A tyrosine on a helix of the transcription antitermination protein NusB from Rickettsia massiliae marks the site considered here. Leucine, methionine and glutamine side chains lie near it, and the surface continues past aspartates to a loop rich in hydrophobic residues. All structures and outcomes below are computed, not measured, so real binding may differ.

The target sequence: MSSNKINKKSIARIAAVQAIYQNILQNNDDMDDIMQNVLSFYQNNNSITDLPENLKISLSISHFKMLVKSVFENINKLDEIIDNHLTNDKDPAHMPILLRALLRVSICELLFCPTTPAKVVINEYTDIANDMLNEHEIGFVNSVLDKIAKEHTRLI

The starting design, a 69-residue minibinder: MSPEAKEILKQILETKAKLKSLINQLDEEAAKNPDSEKVAQLVVDLSKAAFKLEIYEAKFAAQVAIDEQ

The two are predicted to dock like this:
Amino acid sequence: MSSNKINKKSIARIAAVQAIYQNILQNNDDMDDIMQNVLSFYQNNNSITDLPENLKISLSISHFKMLVKSVFENINKLDEIIDNHLTNDKDPAHMPILLRALLRVSICELLFCPTTPAKVVINEYTDIANDMLNEHEIGFVNSVLDKIAKEHTRLI
Amino acid sequence: MSPEAKEILKQILETKAKLKSLINQLDEEAAKNPDSEKVAQLVVDLSKAAFKLEIYEAKFAAQVAIDEQ
Repeated sequence: MSSNKINKKSIARIAAVQAIYQNILQNNDDMDDIMQNVLSFYQNNNSITDLPENLKISLSISHFKMLVKSVFENINKLDEIIDNHLTNDKDPAHMPILLRALLRVSICELLFCPTTPAKVVINEYTDIANDMLNEHEIGFVNSVLDKIAKEHTRLI
Repeated sequence: MSPEAKEILKQILETKAKLKSLINQLDEEAAKNPDSEKVAQLVVDLSKAAFKLEIYEAKFAAQVAIDEQ
């Protein structure tokens, strides 16, 4: 099956990045509230995307909830990993919110979701990064995820 | 309106136009073959565009608040 086929998990990953973006932006640590807000965003097509009912966006709710829950459970460890990979270009305190949200979710899936092959994780979050981030940020995401994937392959 | 707020508003309008274009393409392609790779990619693209719109709307609200100081 081509990577361009409809993929409920690909949409769940986008939604998880969206949830962590809202967590940071709103300083809202209520995980259940954040997840409900994001799911409502996808369910309420007329107010956001103007989608016909027969073309509603469908996502893997279980994968979405697992990703968000895993990020919240590991947030301090994820931030430590992110901040340790920073170059002189960025102060941790000034990292753009979207970049941090994407790194939290992607590193979390790479480290804590052993049933998802590392190549799939890297490809999926690189696709999101290519559409949403600038070229410097895309390069940083690729570098961090590749380094983490190589390190964990060696530990197995 | 500040030049910063005007630029963000331009991004909002462009993203809304992209969403409308994606919805029209999805409707057309789904009528041909709802299981096609093109339909699957259009749904993913629509999800990303919807998220981008949320980002720009949040930035616009923040910039308007700055400008009102």

The binder's second helix sets Phe51 and Ile55 against that tyrosine, target Tyr21, while its first helix meets the target loop. Each candidate is made from the template, meaning the best design so far, and compared with it. Edits always refer to binder residues.

What happens with glutamate in place of Ser36, aspartate in place of Ala40 and tyrosine in place of Gln41? Predicted binding is essentially unchanged, and the starting design remains the template. The original residues have little contact with the target. Glu36 now reaches target Met1 and Asp40 hydrogen-bonds to target Ser3 and Asn7, while Tyr41 finds no steady partner. Added contacts need not bring a net gain.

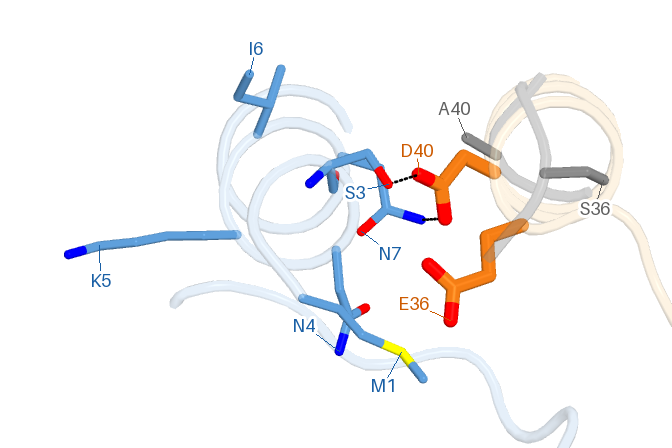
Aspartate in place of Ala40 and glutamate in place of Ser36 near target Met1, Ser3 and Asn7, with old side chains gray, new ones orange and target residues blue. Dashes in these pictures mark polar contacts in a single prediction; the text counts only contacts that most of the models share.

What does valine in place of Ile55 do? Predicted affinity rises, and this candidate becomes the template. Both side chains rest on target Tyr21 and Leu98, and elsewhere binder Val43 gains contact with target Ile57. Valine keeps the branched, hydrophobic character with one carbon fewer, so it may fit this patch more comfortably.

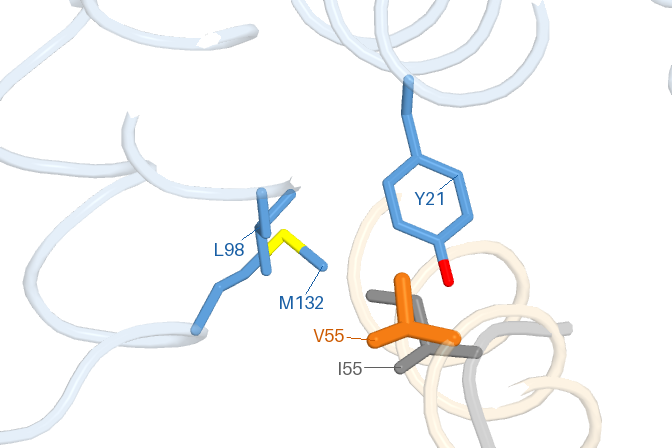
Valine in place of Ile55, beside target Tyr21, Leu98 and Met132.

How does leucine in place of Ile23 fare? Computed binding stays about level, so the edit is not kept. This first-helix position trades target Thr49 for Pro52. Binder Lys16 gains a salt bridge to target Asp50, but other contacts with the loop are lost, and the changes may offset one another.

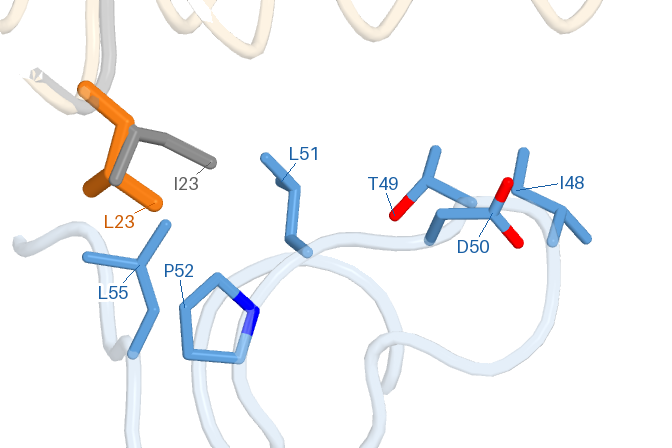
Leucine in place of Ile23, near target Thr49, Leu51 and Pro52.

What follows from serine in place of Asp27, tyrosine in place of Lys48 and valine in place of Phe51? This candidate is far less likely to bind, by the model, and is set aside. It cannot be placed reliably on the target, so its contacts are unknown. In the template, Asp27 only grazes target Pro52, Lys48 forms salt bridges with target Asp127 and Asp131, and Phe51 nestles among target Ile14, Val17, Gln18, Tyr21, Leu98 and Met132. Losing both the charge and the ring is a plausible cause, though no edit is isolated.

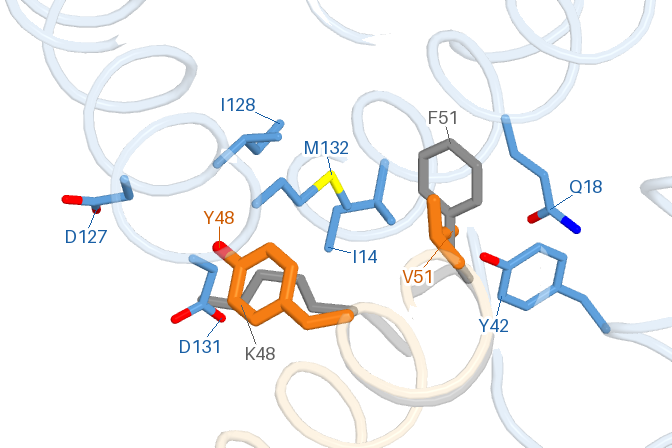
Valine in place of Phe51 and tyrosine in place of Lys48, with target Ile14, Gln18, Asp127, Asp131 and Met132.

What about tyrosine in place of Ser47, tryptophan in place of Val55 and phenylalanine in place of Ala58? Predicted affinity falls steeply, and the template stands. Tyr47 keeps serine's contact with target Ile11 and adds target Tyr42, Ile48 and Ser58. Trp55 reaches target Met132 as well as Tyr21 and Leu98, and Phe58 leans on target Leu25, which alanine hardly reached. The contacts alone do not explain the loss, but three new aromatic side chains may be too bulky for the helix to seat well.

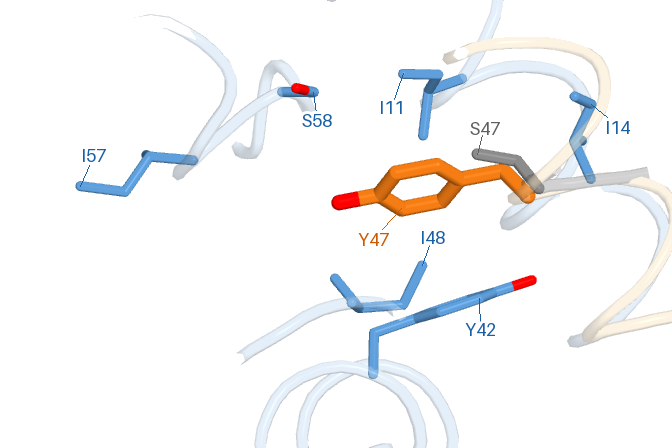
Tyrosine in place of Ser47, among target Ile11, Tyr42, Ile48 and Ser58.

Does leucine in place of Val44 make a difference? Predicted binding is much the same, and valine stays. The longer side chain, on the second helix, touches target Ser10 and Ile14 instead of Asn7. There seems to be room for a larger aliphatic residue here, without any clear reward.

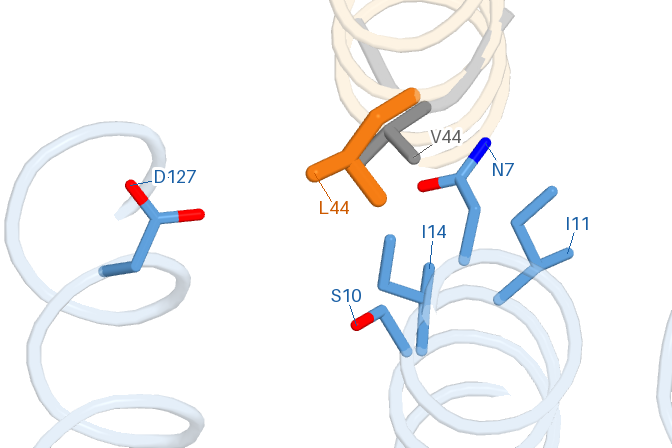
Leucine in place of Val44, near target Asn7, Ser10 and Ile14.

What comes of isoleucine in place of Leu19? Computed binding goes up slightly, and the edit joins the template. Leucine at this first-helix position lies against target Ile48, whereas isoleucine only brushes it. The contacts do not account for the small gain.

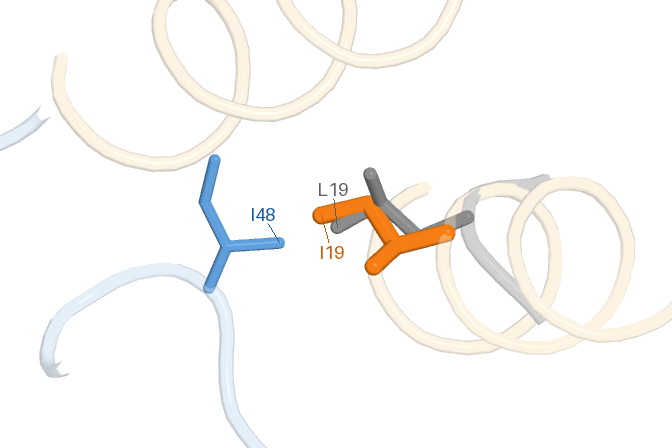
Isoleucine in place of Leu19, beside target Ile48.

How does the design respond to aspartate in place of Glu37? Predicted affinity holds about steady, so the template keeps glutamate. Near the start of the second helix, Glu37 rests against target Ser3, and the shorter aspartate hydrogen-bonds to it with the same charge. Such a bond may be worth little where water can compete for it.

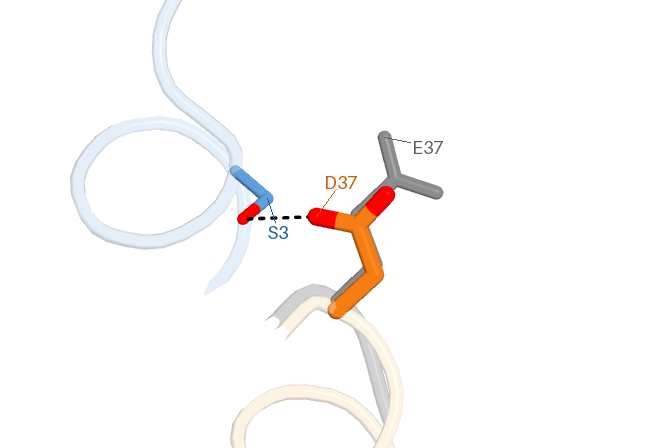
Aspartate in place of Glu37, next to target Ser3.

What is the effect of serine in place of Glu37, asparagine in place of Phe51 and isoleucine in place of Lys52? Predicted binding is greatly reduced, and none of the edits is kept. The binder sits differently on the target, and Ser37 has no steady partner. Asn51 lies away from the Tyr21 pocket of the target, touching target Ile11 and Ile14 and hydrogen-bonding to target Tyr42. Lys52 had touched target Met132 and bonded to the backbone of target Asp131, whereas Ile52 meets target Ile48, Leu51 and Ile57. Reversing the hydrophobic and polar pattern at positions 51 and 52 may spoil the original fit, though the edits are not separated.

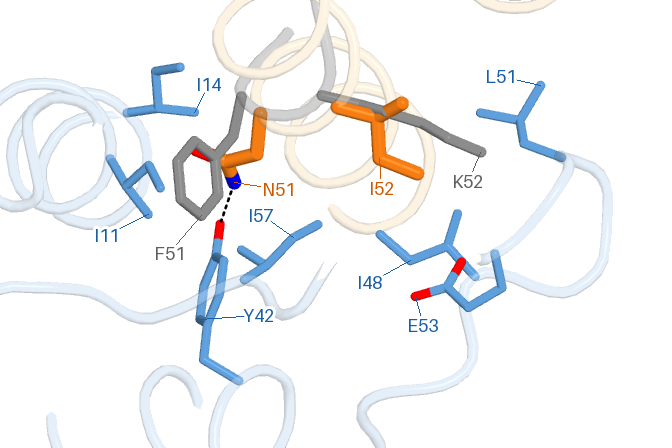
Asparagine in place of Phe51 and isoleucine in place of Lys52, with the template overlaid on the candidate's pose, near target Ile11, Tyr42, Ile48 and Ile57.

What does glutamine in place of Lys48 bring? Computed binding goes down, so lysine is retained. Glutamine still lies against target Ile14 and Asp131, but a hydrogen bond to Asp131 replaces the salt bridges to target Asp127 and Asp131. Because the packing survives, the loss suggests that this acidic patch favors a positive charge.

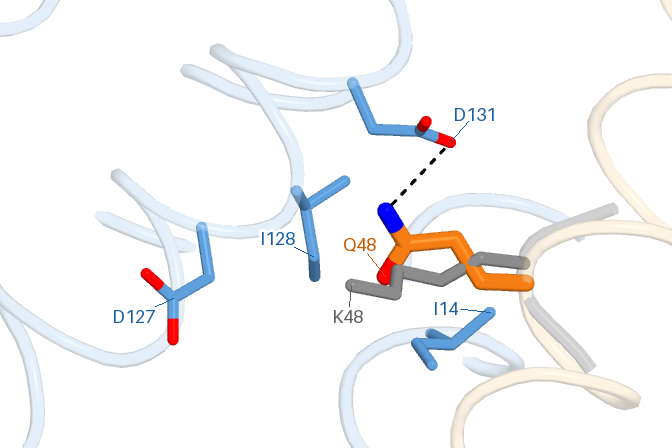
Glutamine in place of Lys48, facing target Ile14, Asp127 and Asp131.

How does tyrosine in place of Phe51 compare? By the model, the candidate is much less likely to bind, and phenylalanine stays. The binder adopts another pose, with Tyr51 out of the pocket formed around target Val17, Tyr21, Leu98 and Met132. It instead touches target Ile11, Thr49 and Leu51 and hydrogen-bonds to the backbone of target Ile57. Only a hydroxyl has been added, which suggests that the largely hydrophobic pocket lacks either the room or a bonding partner for it.

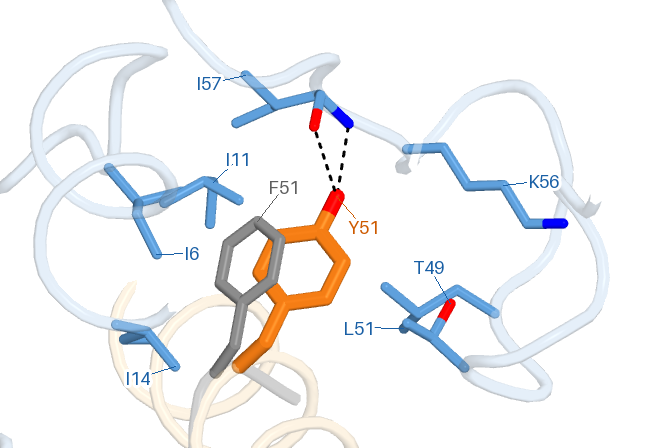
Tyrosine in place of Phe51, with the template overlaid on the candidate's pose, near target Ile11, Thr49, Leu51 and Ile57.

What happens with lysine in place of Ser47? Predicted affinity falls, and the edit is dropped. Serine sits just within reach of target Ile11, Ile14, Tyr42 and Ile57. Lysine presses on Tyr42, while binder Ala40 and Val44 lose their contacts with target Asn7. A long, charged side chain in these mostly hydrophobic surroundings may nudge the helix aside. Limited room would also fit the earlier candidate with tyrosine here.

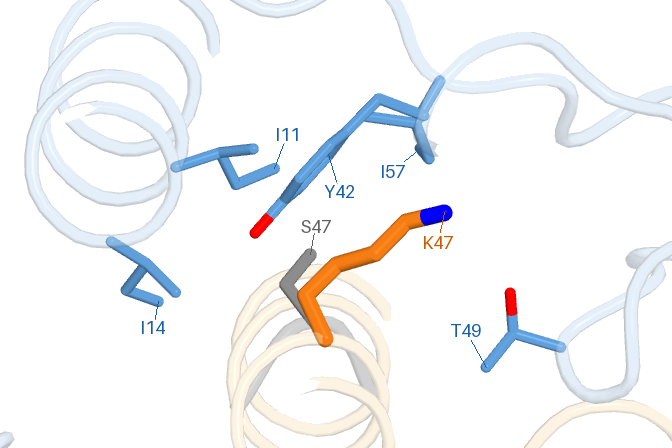
Lysine in place of Ser47, among target Ile11, Ile14, Tyr42 and Ile57.

Does valine in place of Ile23 matter? Computed binding hardly moves, and the template is left alone. Isoleucine only skims target Ile48, Thr49 and Leu51, while valine settles against Thr49. Together with the leucine result, this suggests that the position accepts several aliphatic shapes.

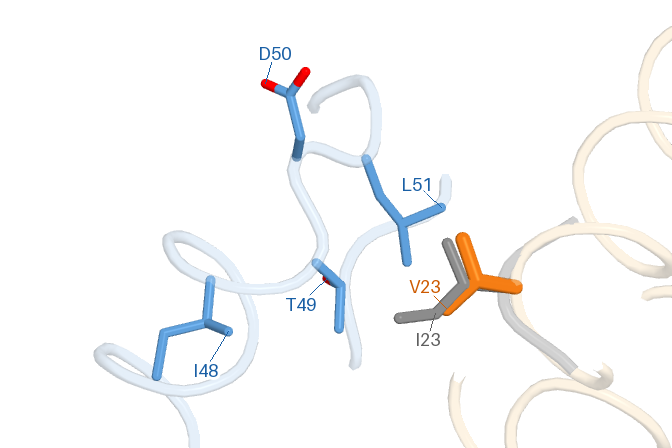
Valine in place of Ile23, beside target Ile48, Thr49 and Leu51.

What comes of aspartate in place of Glu37, tyrosine in place of Val43 and methionine in place of Ala62? Predicted binding is greatly improved, and all three edits pass into the template. Asp37 again hydrogen-bonds to target Ser3. Tyr43 keeps valine's contact with target Ile57 and extends to target Lys56, while Met62 reaches target Leu25 from a position that had no steady contact. Since aspartate alone made little difference, the added packing toward both ends of the helix is the likelier cause, but the shares of Tyr43 and Met62 cannot be separated.

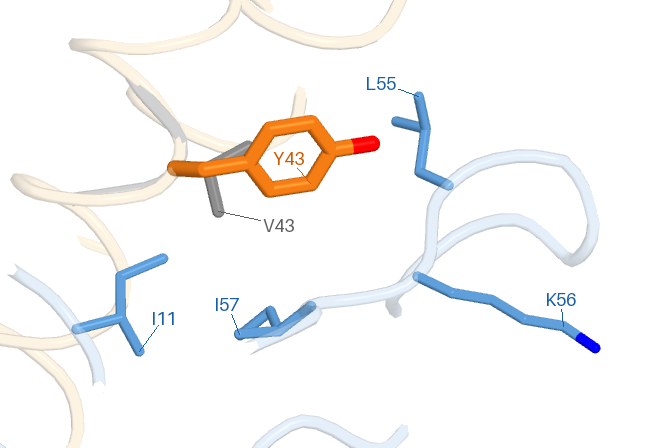
Tyrosine in place of Val43, near target Leu55, Lys56 and Ile57.

How does histidine in place of Val44 fare? The model makes this candidate less likely to bind, and valine remains. Valine lies against target Asn7, Ser10 and Ile11, whereas histidine touches target Ser10 and Ile14 and hydrogen-bonds to target Asp127. Leucine reached Ser10 and Ile14 without penalty in an earlier template, so the ring's polarity or rigid shape may cost more than its hydrogen bond returns.

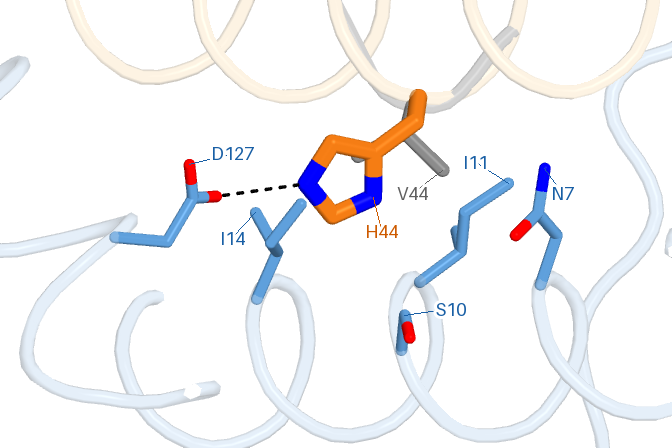
Histidine in place of Val44, with target Ser10, Ile14 and Asp127.

What does histidine in place of Ala40 do? Predicted affinity is about the same, so alanine is kept. Histidine preserves the contact with target Asn7 and adds target Ser3 and Asn4, while binder Ile23 and Val44 lose touch with target Pro52 and Ser10, respectively. As in the candidate with aspartate here, more contact near the target's N-terminus gives no clear advantage.

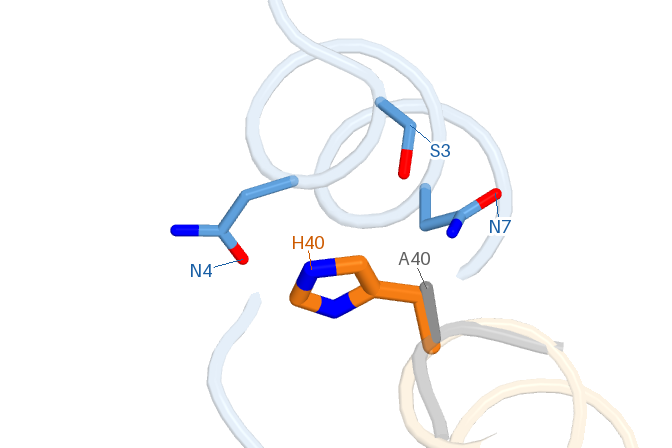
Histidine in place of Ala40, beside target Ser3, Asn4 and Asn7.

What follows from glutamate in place of Asp27, histidine in place of Ala30 and aspartate in place of Asn33? Computed binding is little changed, and the edits are not adopted. On the first helix, Glu27 meets target Pro52 and Leu55, and His30 also meets Leu55, where the old residues made only glancing contact. Position 33, in the binder's loop, has no steady partner either way. Binder Met62 loses target Leu25, among other shifts, so gains and losses may cancel.

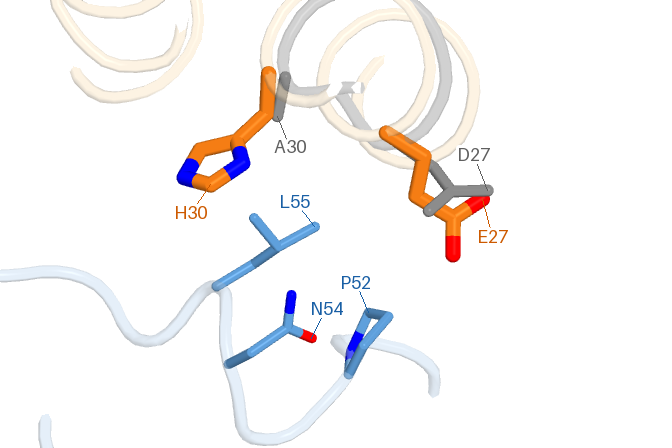
Glutamate in place of Asp27 and histidine in place of Ala30, near target Pro52, Asn54 and Leu55.

The best design of the series is: MSPEAKEILKQILETKAKIKSLINQLDEEAAKNPDSDKVAQLYVDLSKAAFKLEVYEAKFAMQVAIDEQ

It carries isoleucine in place of Leu19, aspartate in place of Glu37, tyrosine in place of Val43, valine in place of Ile55 and methionine in place of Ala62. Its predicted binding is far better than that of the starting design, and its interface is modelled with confidence.

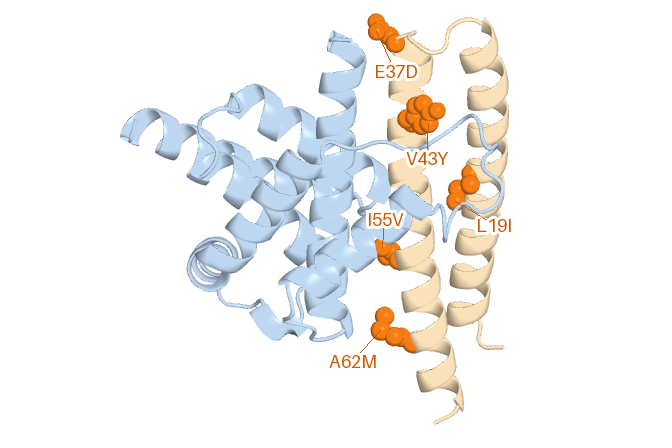
The whole final complex, with the target pale blue, the binder pale orange and the side chains that differ from the start as orange spheres.

Against NusB, the predictions favor an interface carried mainly by the binder's second helix. At its center they favor phenylalanine at position 51, in the pocket around target Tyr21, and a positive charge at 48, facing target Asp127 and Asp131. Valine is preferred to isoleucine at 55. Tyrosine at 43 and methionine at 62, tested only together and alongside Asp37, extend the packing to target Lys56 and Leu25. Binder Lys52 hydrogen-bonds to the backbone of target Asp131, and binder Glu54 to target Gln18 and Gln22, though neither is tested alone. Aliphatic side chains suit binder positions 23 and 44, isoleucine has a slight edge at 19, and a small residue appears to suit 47.

The predictions argue against adding even a hydroxyl to the ring at 51, neutralizing 48, placing lysine at 47 or histidine at 44, and loading 47, 55 and 58 with aromatics together. They show little reward for extra polar contacts near the target's N-terminus.